# Designing a minibinder against a STI1 domain-containing protein

Our target was a STI1 domain-containing protein from an unclassified Candidatus Omnitrophota bacterium, possibly just one domain of that protein. The site was mostly helical, with phenylalanines, methionines and other nonpolar residues among polar and charged ones. The binder was a helical miniprotein of 82 residues. Every structure and binding effect you will meet here was computed, and none was measured.

Here is the target: MFGPMKDVMSQFQMVQRLMHNENFKAFIAHPKVQALFHDPEFKEVAKTKDFSKIMAHPKFANLTRDPEVASLMAKINPQDLMGK

And here is the starting design: GEEEEEELLELILLFLASWAAREVGIGSRLRRIANRIARTRRYDRRARRELRRAVRRESRRASPRRRRYYELFEALVALLAQ

Computed backbone of the complex, before any changes:
């Protein structure tokens, strides 16, 4: 019942923790990641909230094979998202 | 504004969850459960149990590296429902 307000505050705090995490910051700031986030075609596919479509999107798939971006992604773990 | 920040956050979560899912090649059952949770934003007791069970089933014999991606995926799907 009080989830929407508490969830928004919790979600905001989680993003703040991620945005201050050096590995996450480097990942999100990477030019190729930023280019994809601003790509209208990818943004439309993401809006479907269909993981199969997102995973198969050519620009997404190509990015997952980039060694530098993949290395940054590999450093992210679930405990960082939960504030541990 | 605030709407842009929420949209960016959702995009980030979808992106990270999809990357983790691709790294381990999540199966069709886990994909269907995760899609439903993300689209409906319903993460009640039943949905949590279904997601956890599917993750455990698929990750049972996973290496430590692959298990971390399964755990990351589960956490991110839960956040998308928040």
């Amino acid at each position: 019942m009080f989830g929407p307000m508490k969830d928004v505050m919790s979600q905001f705090q989680m993003v703040q923790r991620l945005m201050h995490n050096e590995n996450f910051k480097a990942f999100i700031a990477h030019p190729k990641v930023q280019a994809l986030f601003h790509d209208p075609e990818f943004k439309e596919v993401a809006k479907t909230k269909d993981f199969s479509k997102i995973m198969a999107h050519p620009k997404f798939a190509n990015l997952t094979r980039d060694p530098e971006v993949a290395s940054l992604m590999a450093k992210i773990n679930p405990q960082d998202l939960m504030g541990k | 504004g605030e709407e842009e920040e929420e949209e960016l956050l959702e995009l980030i979560l979808l992106f990270l969850a999809s990357w983790a899912a691709r790294e381990v090649g999540i199966g069709s059952r886990l994909r269907r459960i995760a899609n439903r949770i993300a689209r409906t934003r319903r993460y009640d007791r039943r949905a949590r149990r279904e997601l956890r069970r599917a993750v455990r089933r698929e990750s049972r014999r996973a290496s430590p590296r692959r298990r971390r991606y399964y755990e990351l995926f589960e956490a991110l799907v839960a956040l998308l429902a928040q």

A script chose the mutations, each time building on the best design so far.

## S18→N

Let's begin in the binder's first helix, with S18→N: the prediction was looser binding. The serine had rested against target I54 and F60. Asparagine also reached target F51 and M55, but binder L14 lost its hold on F51 and I54. A larger polar group probably fitted this nonpolar spot poorly, and the starting design stayed.

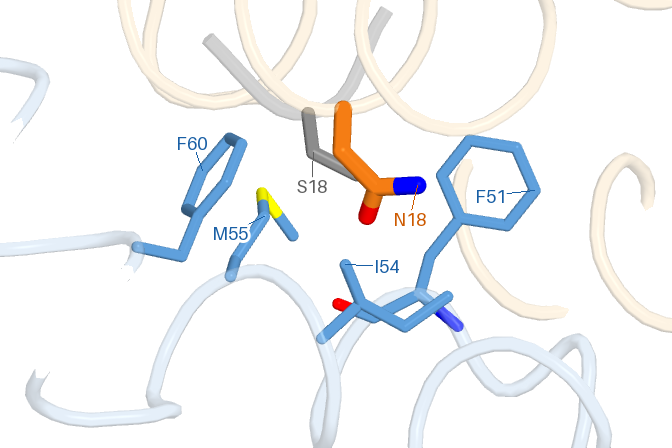
Binder S18→N near target F51, I54, M55 and F60, with the old side chain in gray, the new one in orange and target residues in blue. Each close-up shows one of several predicted models, with close polar atoms joined by dashes; a bond that most other predictions lack is treated as absent in the text.

## S18→Y + Q82→K

S18→Y + Q82→K was likely to be very detrimental to binding. Tyrosine met the same target residues as asparagine had, while binder L14 came away from target K49, F51 and I54. At the binder's tail, lysine only grazed target Q11, as glutamine had. Crowding at 18 was the natural suspect, though the mutations were not separated.

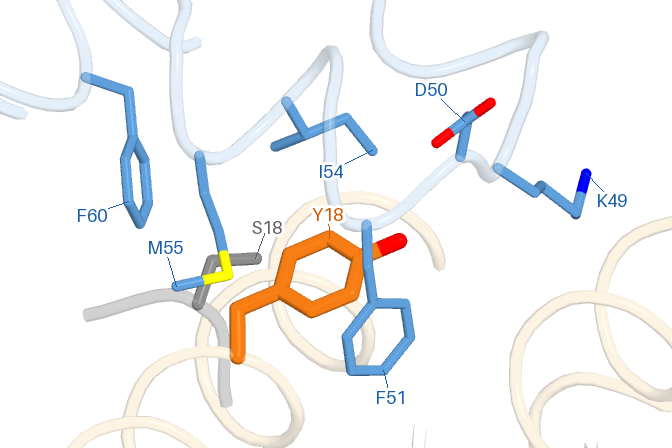
Binder S18→Y among target K49, D50, F51, I54, M55 and F60.

## E71→A

The E71→A variant, set against the best design so far, was a roughly equivalent binder in the model. In the binder's fourth helix, alanine touched target P78 just as glutamate had, so the charge seemed dispensable. Binder N35 also lost its hydrogen bond to target D50, at no evident cost. We kept the starting design.

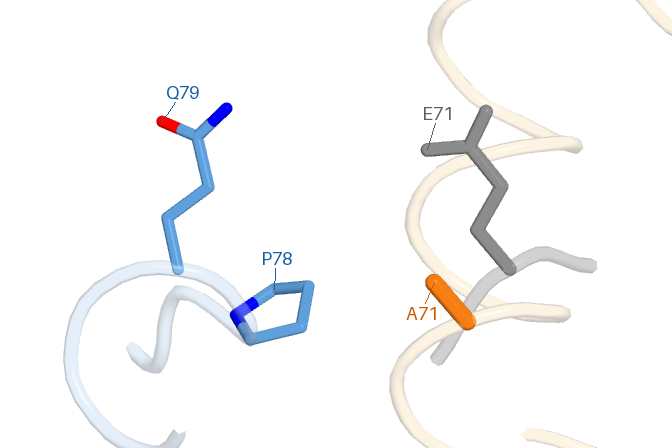
Binder E71→A beside target P78 and Q79.

## W19→D + A34→V

With W19→D + A34→V introduced, predicted affinity fell sharply. The tryptophan had spread over target F27, L63, T64, V69, A70 and M73, whereas aspartate touched only F60 and M73. In the second helix, valine kept alanine's contact with target F51. Placing a charge against a greasy surface means shedding water with little in return, which may explain the drop, although the valine could have contributed.

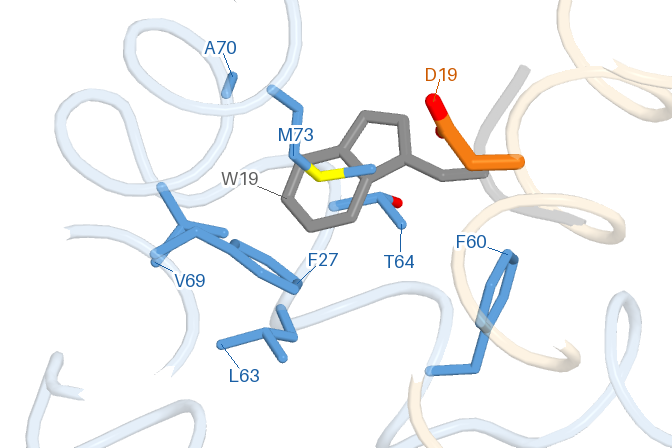
Binder W19→D with target F27, F60, L63, T64, V69, A70 and M73.

## A21→L + L80→T

For A21→L + L80→T, the model again gave looser binding. Leucine at 21 turned a glancing contact with target M55 into proper packing, while threonine at 80 gave up a faint touch on target F51. Meanwhile, binder L14 lost target K49 and I54, and binder R22 lost its hydrogen bond to the M55 backbone. The local gain may have come at the neighbors' expense.

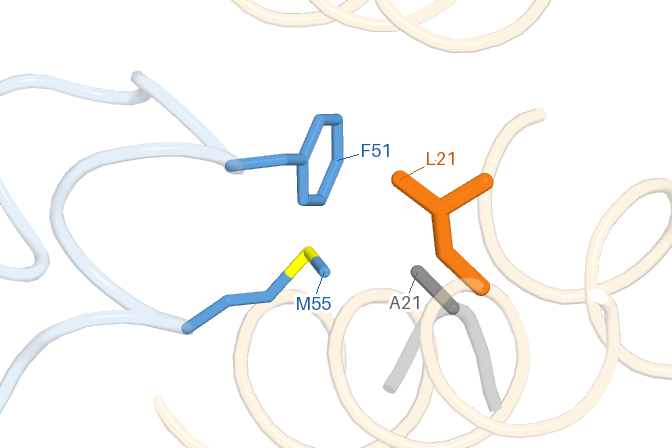
Binder A21→L near target F51 and M55.

## E7→D + F15→Y

E7→D + F15→Y was expected to be detrimental to binding. Binder F15 sat in a hydrophobic pocket formed by target F27, V33, L36, F37, F42, F60 and L63, and tyrosine kept all but V33. The shorter acid at 7 lost fleeting contacts with target K43 and K47. A hydroxyl in such an oily pocket could be costly, but either mutation might have been responsible.

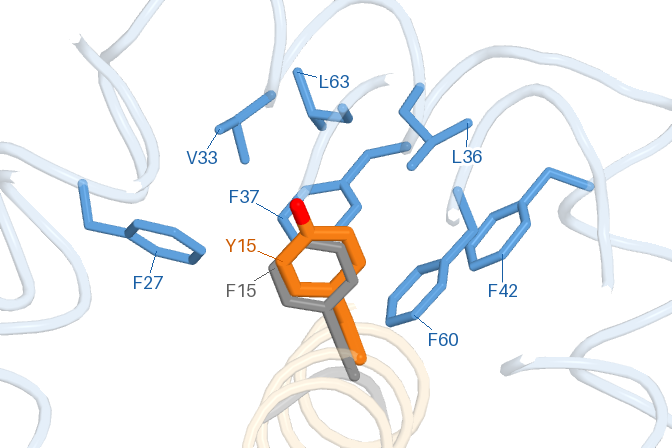
Binder F15→Y among target F27, V33, L36, F37, F42, F60 and L63.

## R31→G

The R31→G variant was predicted to bind about as well as the best design so far. The arginine, in the second helix, had leaned on target S52 and hydrogen-bonded to it, while glycine made no lasting contact. That bond apparently added little, perhaps because water could replace it. The starting design remained our reference.

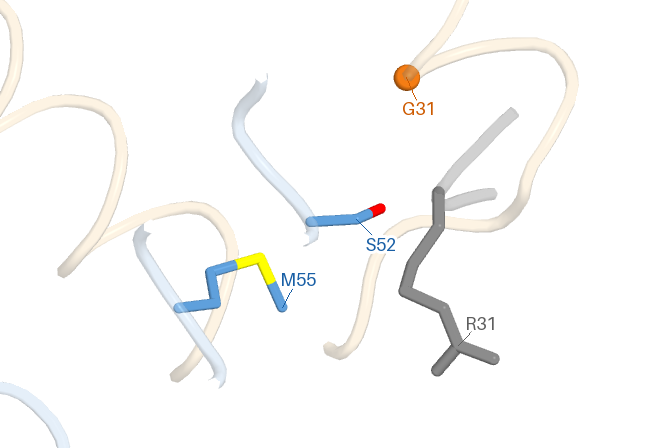
Binder R31→G near target S52 and M55.

## L16→M + E71→D

With L16→M + E71→D, computed affinity held steady. Methionine preserved leucine's contacts with target F24, F27 and M73 and extended to I76, and aspartate stayed against target P78. Both swaps conserved the side chain's character, which may be why they were tolerated. Neither was carried forward.

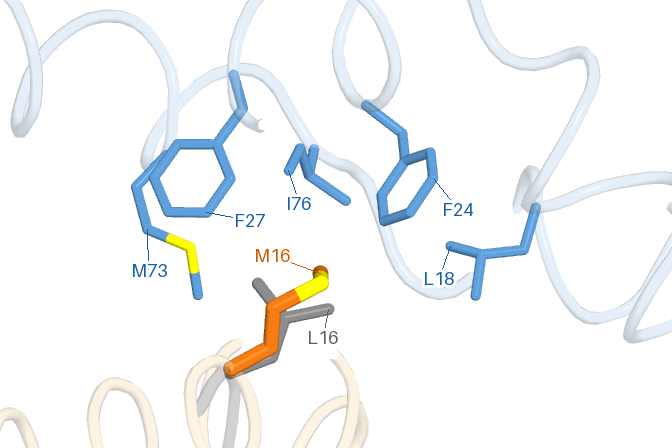
Binder L16→M with target L18, F24, F27, M73 and I76.

## A75→I

Now take A75→I: the prediction was tighter binding. The alanine, in the fourth helix, had made no stable contact with the target. Isoleucine reached target P78 and M82, presumably covering nonpolar surface that had gone unused. Binder N35 lost its hydrogen bond to target D50 and binder V77 left target F51, yet the balance was favorable. This became the best design so far, and I75 was carried forward.

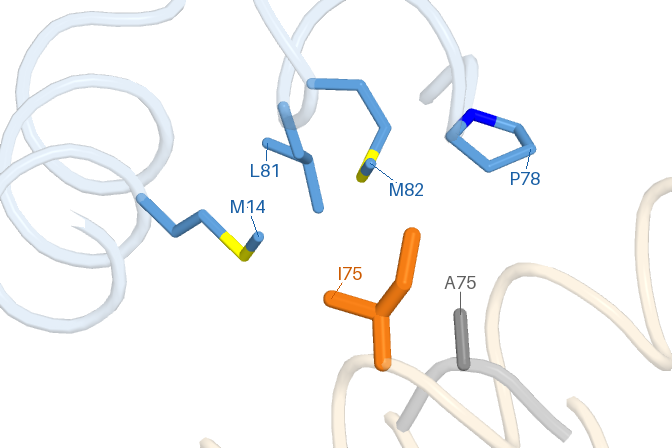
Binder A75→I with target M14, P78, L81 and M82.

## F15→H + S18→T

Relative to that new design, F15→H + S18→T was likely to be strongly detrimental. Histidine retained target F27, L36, F37 and F60 but lost V33, F42 and L63. Threonine added target M55 to the serine's I54 and F60. A smaller, more polar ring in the pocket and extra bulk at 18 could each have hurt, and this variant could not tell them apart.

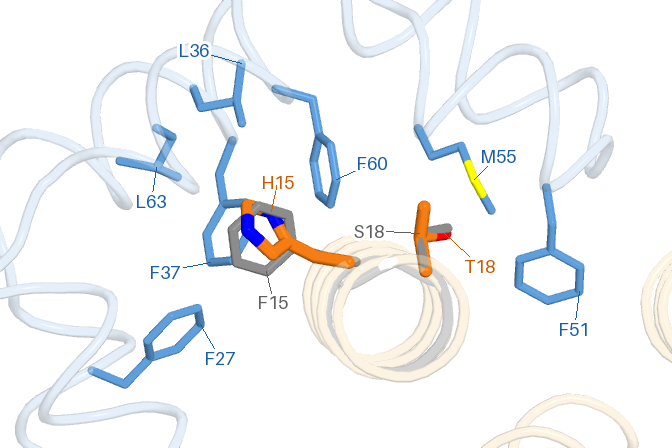
Binder F15→H + S18→T with target F27, L36, F37, F51, M55, F60 and L63.

## L72→M + L79→I

The L72→M + L79→I variant was modelled as a weaker binder than the best design so far. In the fourth helix, methionine at 72 added target I76 to the existing P78 contact. Isoleucine at 79 kept target M14 and V15 but let go of Q11. These modest shifts did not clearly explain the loss.

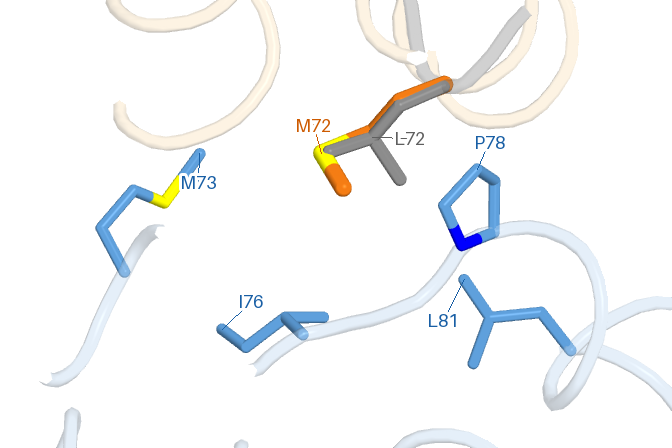
Binder L72→M near target M73, I76, P78 and L81.

## L11→V

With L11→V introduced, predicted affinity stayed about level. Leucine had touched target F37 and F42, and the shorter valine reached only F37. This position in the first helix seemed able to spare some length while remaining hydrophobic. With nothing gained, the leucine stayed.

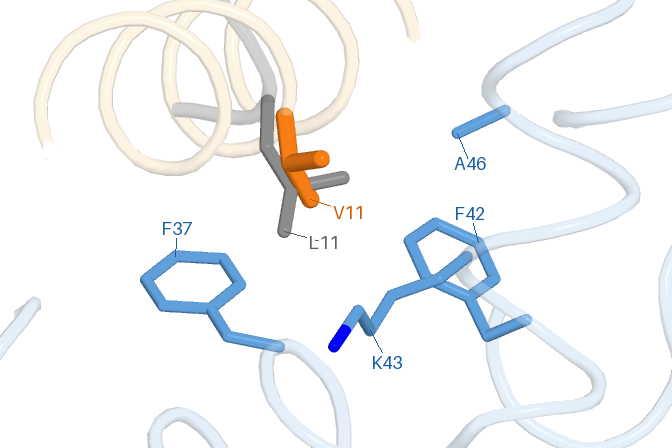
Binder L11→V near target F37, F42, K43 and A46.

## R31→S + R68→W

As for R31→S + R68→W, the model had it binding more loosely. Serine still hydrogen-bonded to target S52, and tryptophan lay against target P78 as arginine had. Notice, though, that binder I75 lost its own contact with P78. Since glycine had been tolerated at 31, interference from the bulky ring was a reasonable guess, though R68→W was never tried alone.

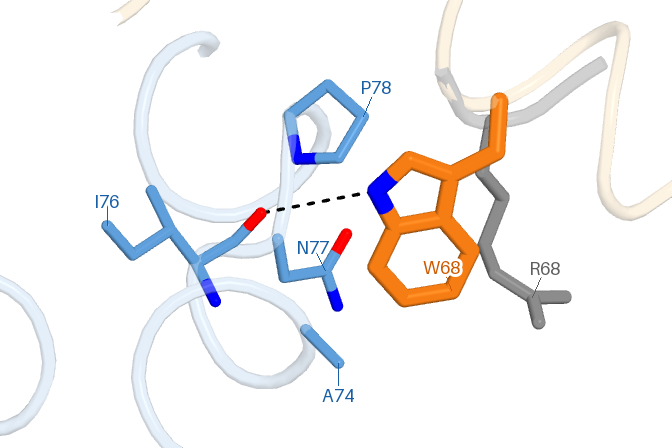
Binder R68→W beside target A74, I76, N77 and P78.

## F15→W

F15→W, on its own, was likely to be detrimental to binding. Tryptophan remained in the hydrophobic pocket but lost target F27 and gained no new partner. Together with the tyrosine and histidine variants, this suggested a pocket matched to phenylalanine's size and wholly nonpolar ring.

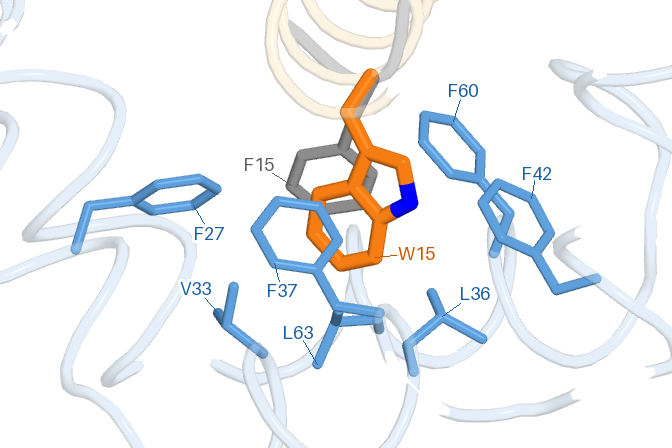
Binder F15→W among target F27, V33, L36, F37, F42, F60 and L63.

## E10→D

The E10→D variant came out as a predicted equal of the best design so far. Glutamate in the first helix had formed a salt bridge with target K49, which the shorter aspartate only brushed. The bridge seemed to be worth little, as is common when charges can be hydrated instead. We kept E10.

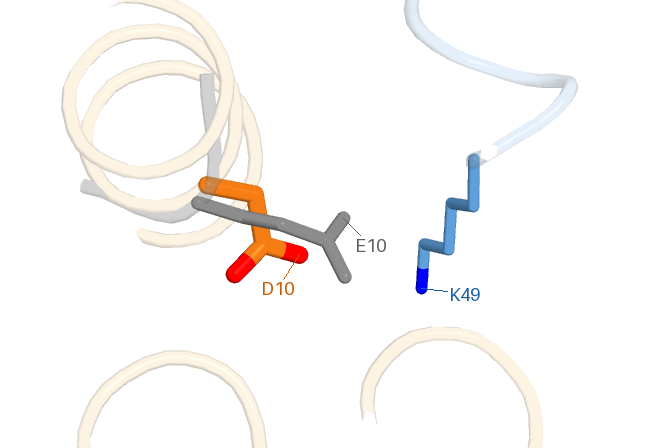
Binder E10→D beside target K49.

## A38→R

With A38→R, computed affinity dropped steeply. The alanine, in the second helix, had been tucked against target K49. Arginine added a hydrogen bond to that residue's backbone and a contact with target F51, but binder R39 lost its bond to the K49 backbone, binder L14 left target A46, and binder R22 left target T64. A long, positive side chain beside a lysine probably disturbed the fit, despite its new contacts.

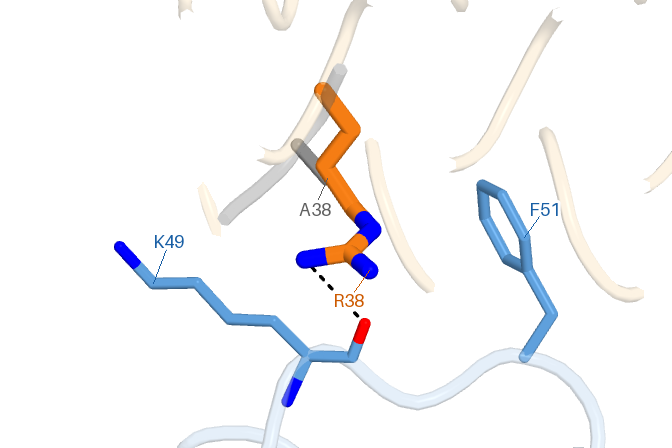
Binder A38→R with target K49 and F51.

## I12→A + W19→F

Turning to I12→A + W19→F, the prediction was tighter binding. Alanine still touched target F24, I28 and F37, while phenylalanine kept only T64 and M73 of the tryptophan's partners. Elsewhere, binder E7 gained a salt bridge to target K43, binder L9 shifted from target V15 to F24, and binder F15 traded target F42 for T64.

Smaller side chains may have let the first helix settle more comfortably, though neither mutation can claim the credit alone. Unlike the earlier aspartate, phenylalanine also kept position 19 nonpolar. Both mutations joined I75 in the best design so far.

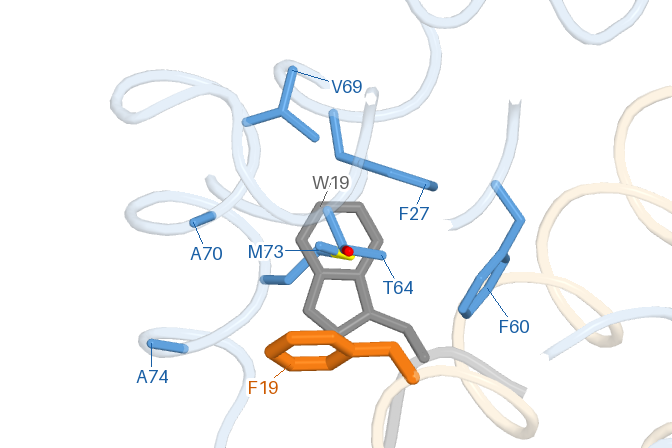
Binder W19→F with target F27, F60, T64, V69, A70, M73 and A74.

## L13→M + A34→I

Against this updated design, L13→M + A34→I was expected to be detrimental. Methionine firmed up a marginal contact with target L18, and isoleucine met target F51 as alanine had. However, binder L16 lost target F27, binder R31 lost its bond to target S52, and binder N35 slipped off target D50. Bulk at 34 may have nudged the second helix away, but neither this nor the earlier valine variant isolated the position.

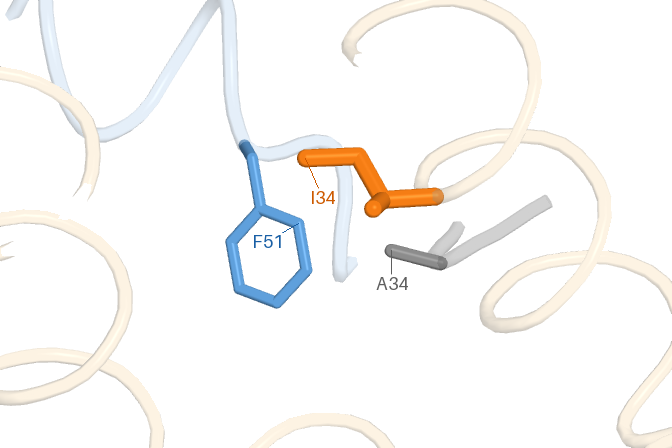
Binder A34→I against target F51.

## R22→Y + N35→G

The R22→Y + N35→G variant was modelled as much the same binder as the best design so far. Tyrosine kept target M55, added F60 and removed a positive charge near target R65. Glycine gave up asparagine's contact with target D50 and its hydrogen bond to the F51 backbone, and binder R39 lost its salt bridge to D50. Gains and losses may have cancelled, or both may have been small. The pair was not adopted.

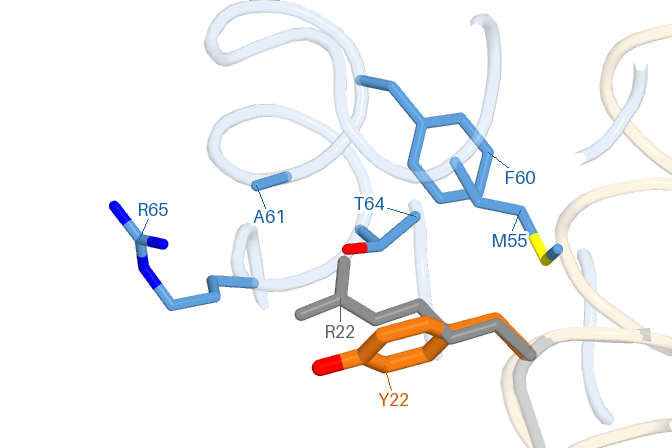
Binder R22→Y near target M55, F60, A61, T64 and R65.

## The resulting design

The overall best carried I12→A + W19→F + A75→I. It was predicted to bind far better than the starting design, and its interface was modelled with confidence.

Here is its sequence: GEEEEEELLELALLFLASFAAREVGIGSRLRRIANRIARTRRYDRRARRELRRAVRRESRRASPRRRRYYELFEILVALLAQ

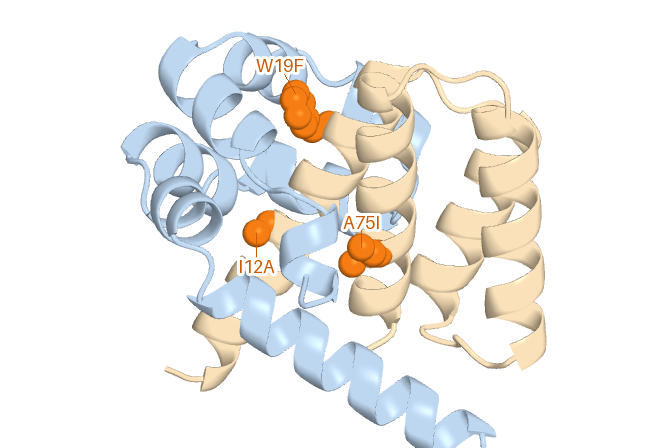
The whole final complex, with the target in pale blue, the binder in pale orange and the side chains that differ from the start as orange spheres.

## What this target wanted from a binder

So what should you take away? The predictions favored a closely fitted hydrophobic face on the binder's first helix. Phenylalanine at 15 suited the pocket around target F27, L36, F37, F60 and L63, flanked by binder L14 against target F51 and I54, and binder L16 against target F24 and M73. Alanine at 12 and phenylalanine at 19 were favored as a pair, and position 18 did best as a small serine.

On the fourth helix, the predictions favored a substantial nonpolar side chain at 75, where isoleucine ultimately touched target M14, P78, L81 and M82. On the second, alanines at 34 and 38 remained the preferred choices beside target F51 and K49. The polar side chains at binder 10, 31 and 71 appeared to matter less.

The changes to avoid, on these predictions, were tryptophan at 15, asparagine at 18 and arginine at 38. Paired mutations also cast doubt on polar rings at 15, other larger residues at 18, a charge at 19, and bulk at 34 or 68. An added contact was a poor guide by itself, since several variants that gained one loosened their neighbors' contacts and were predicted to bind more weakly.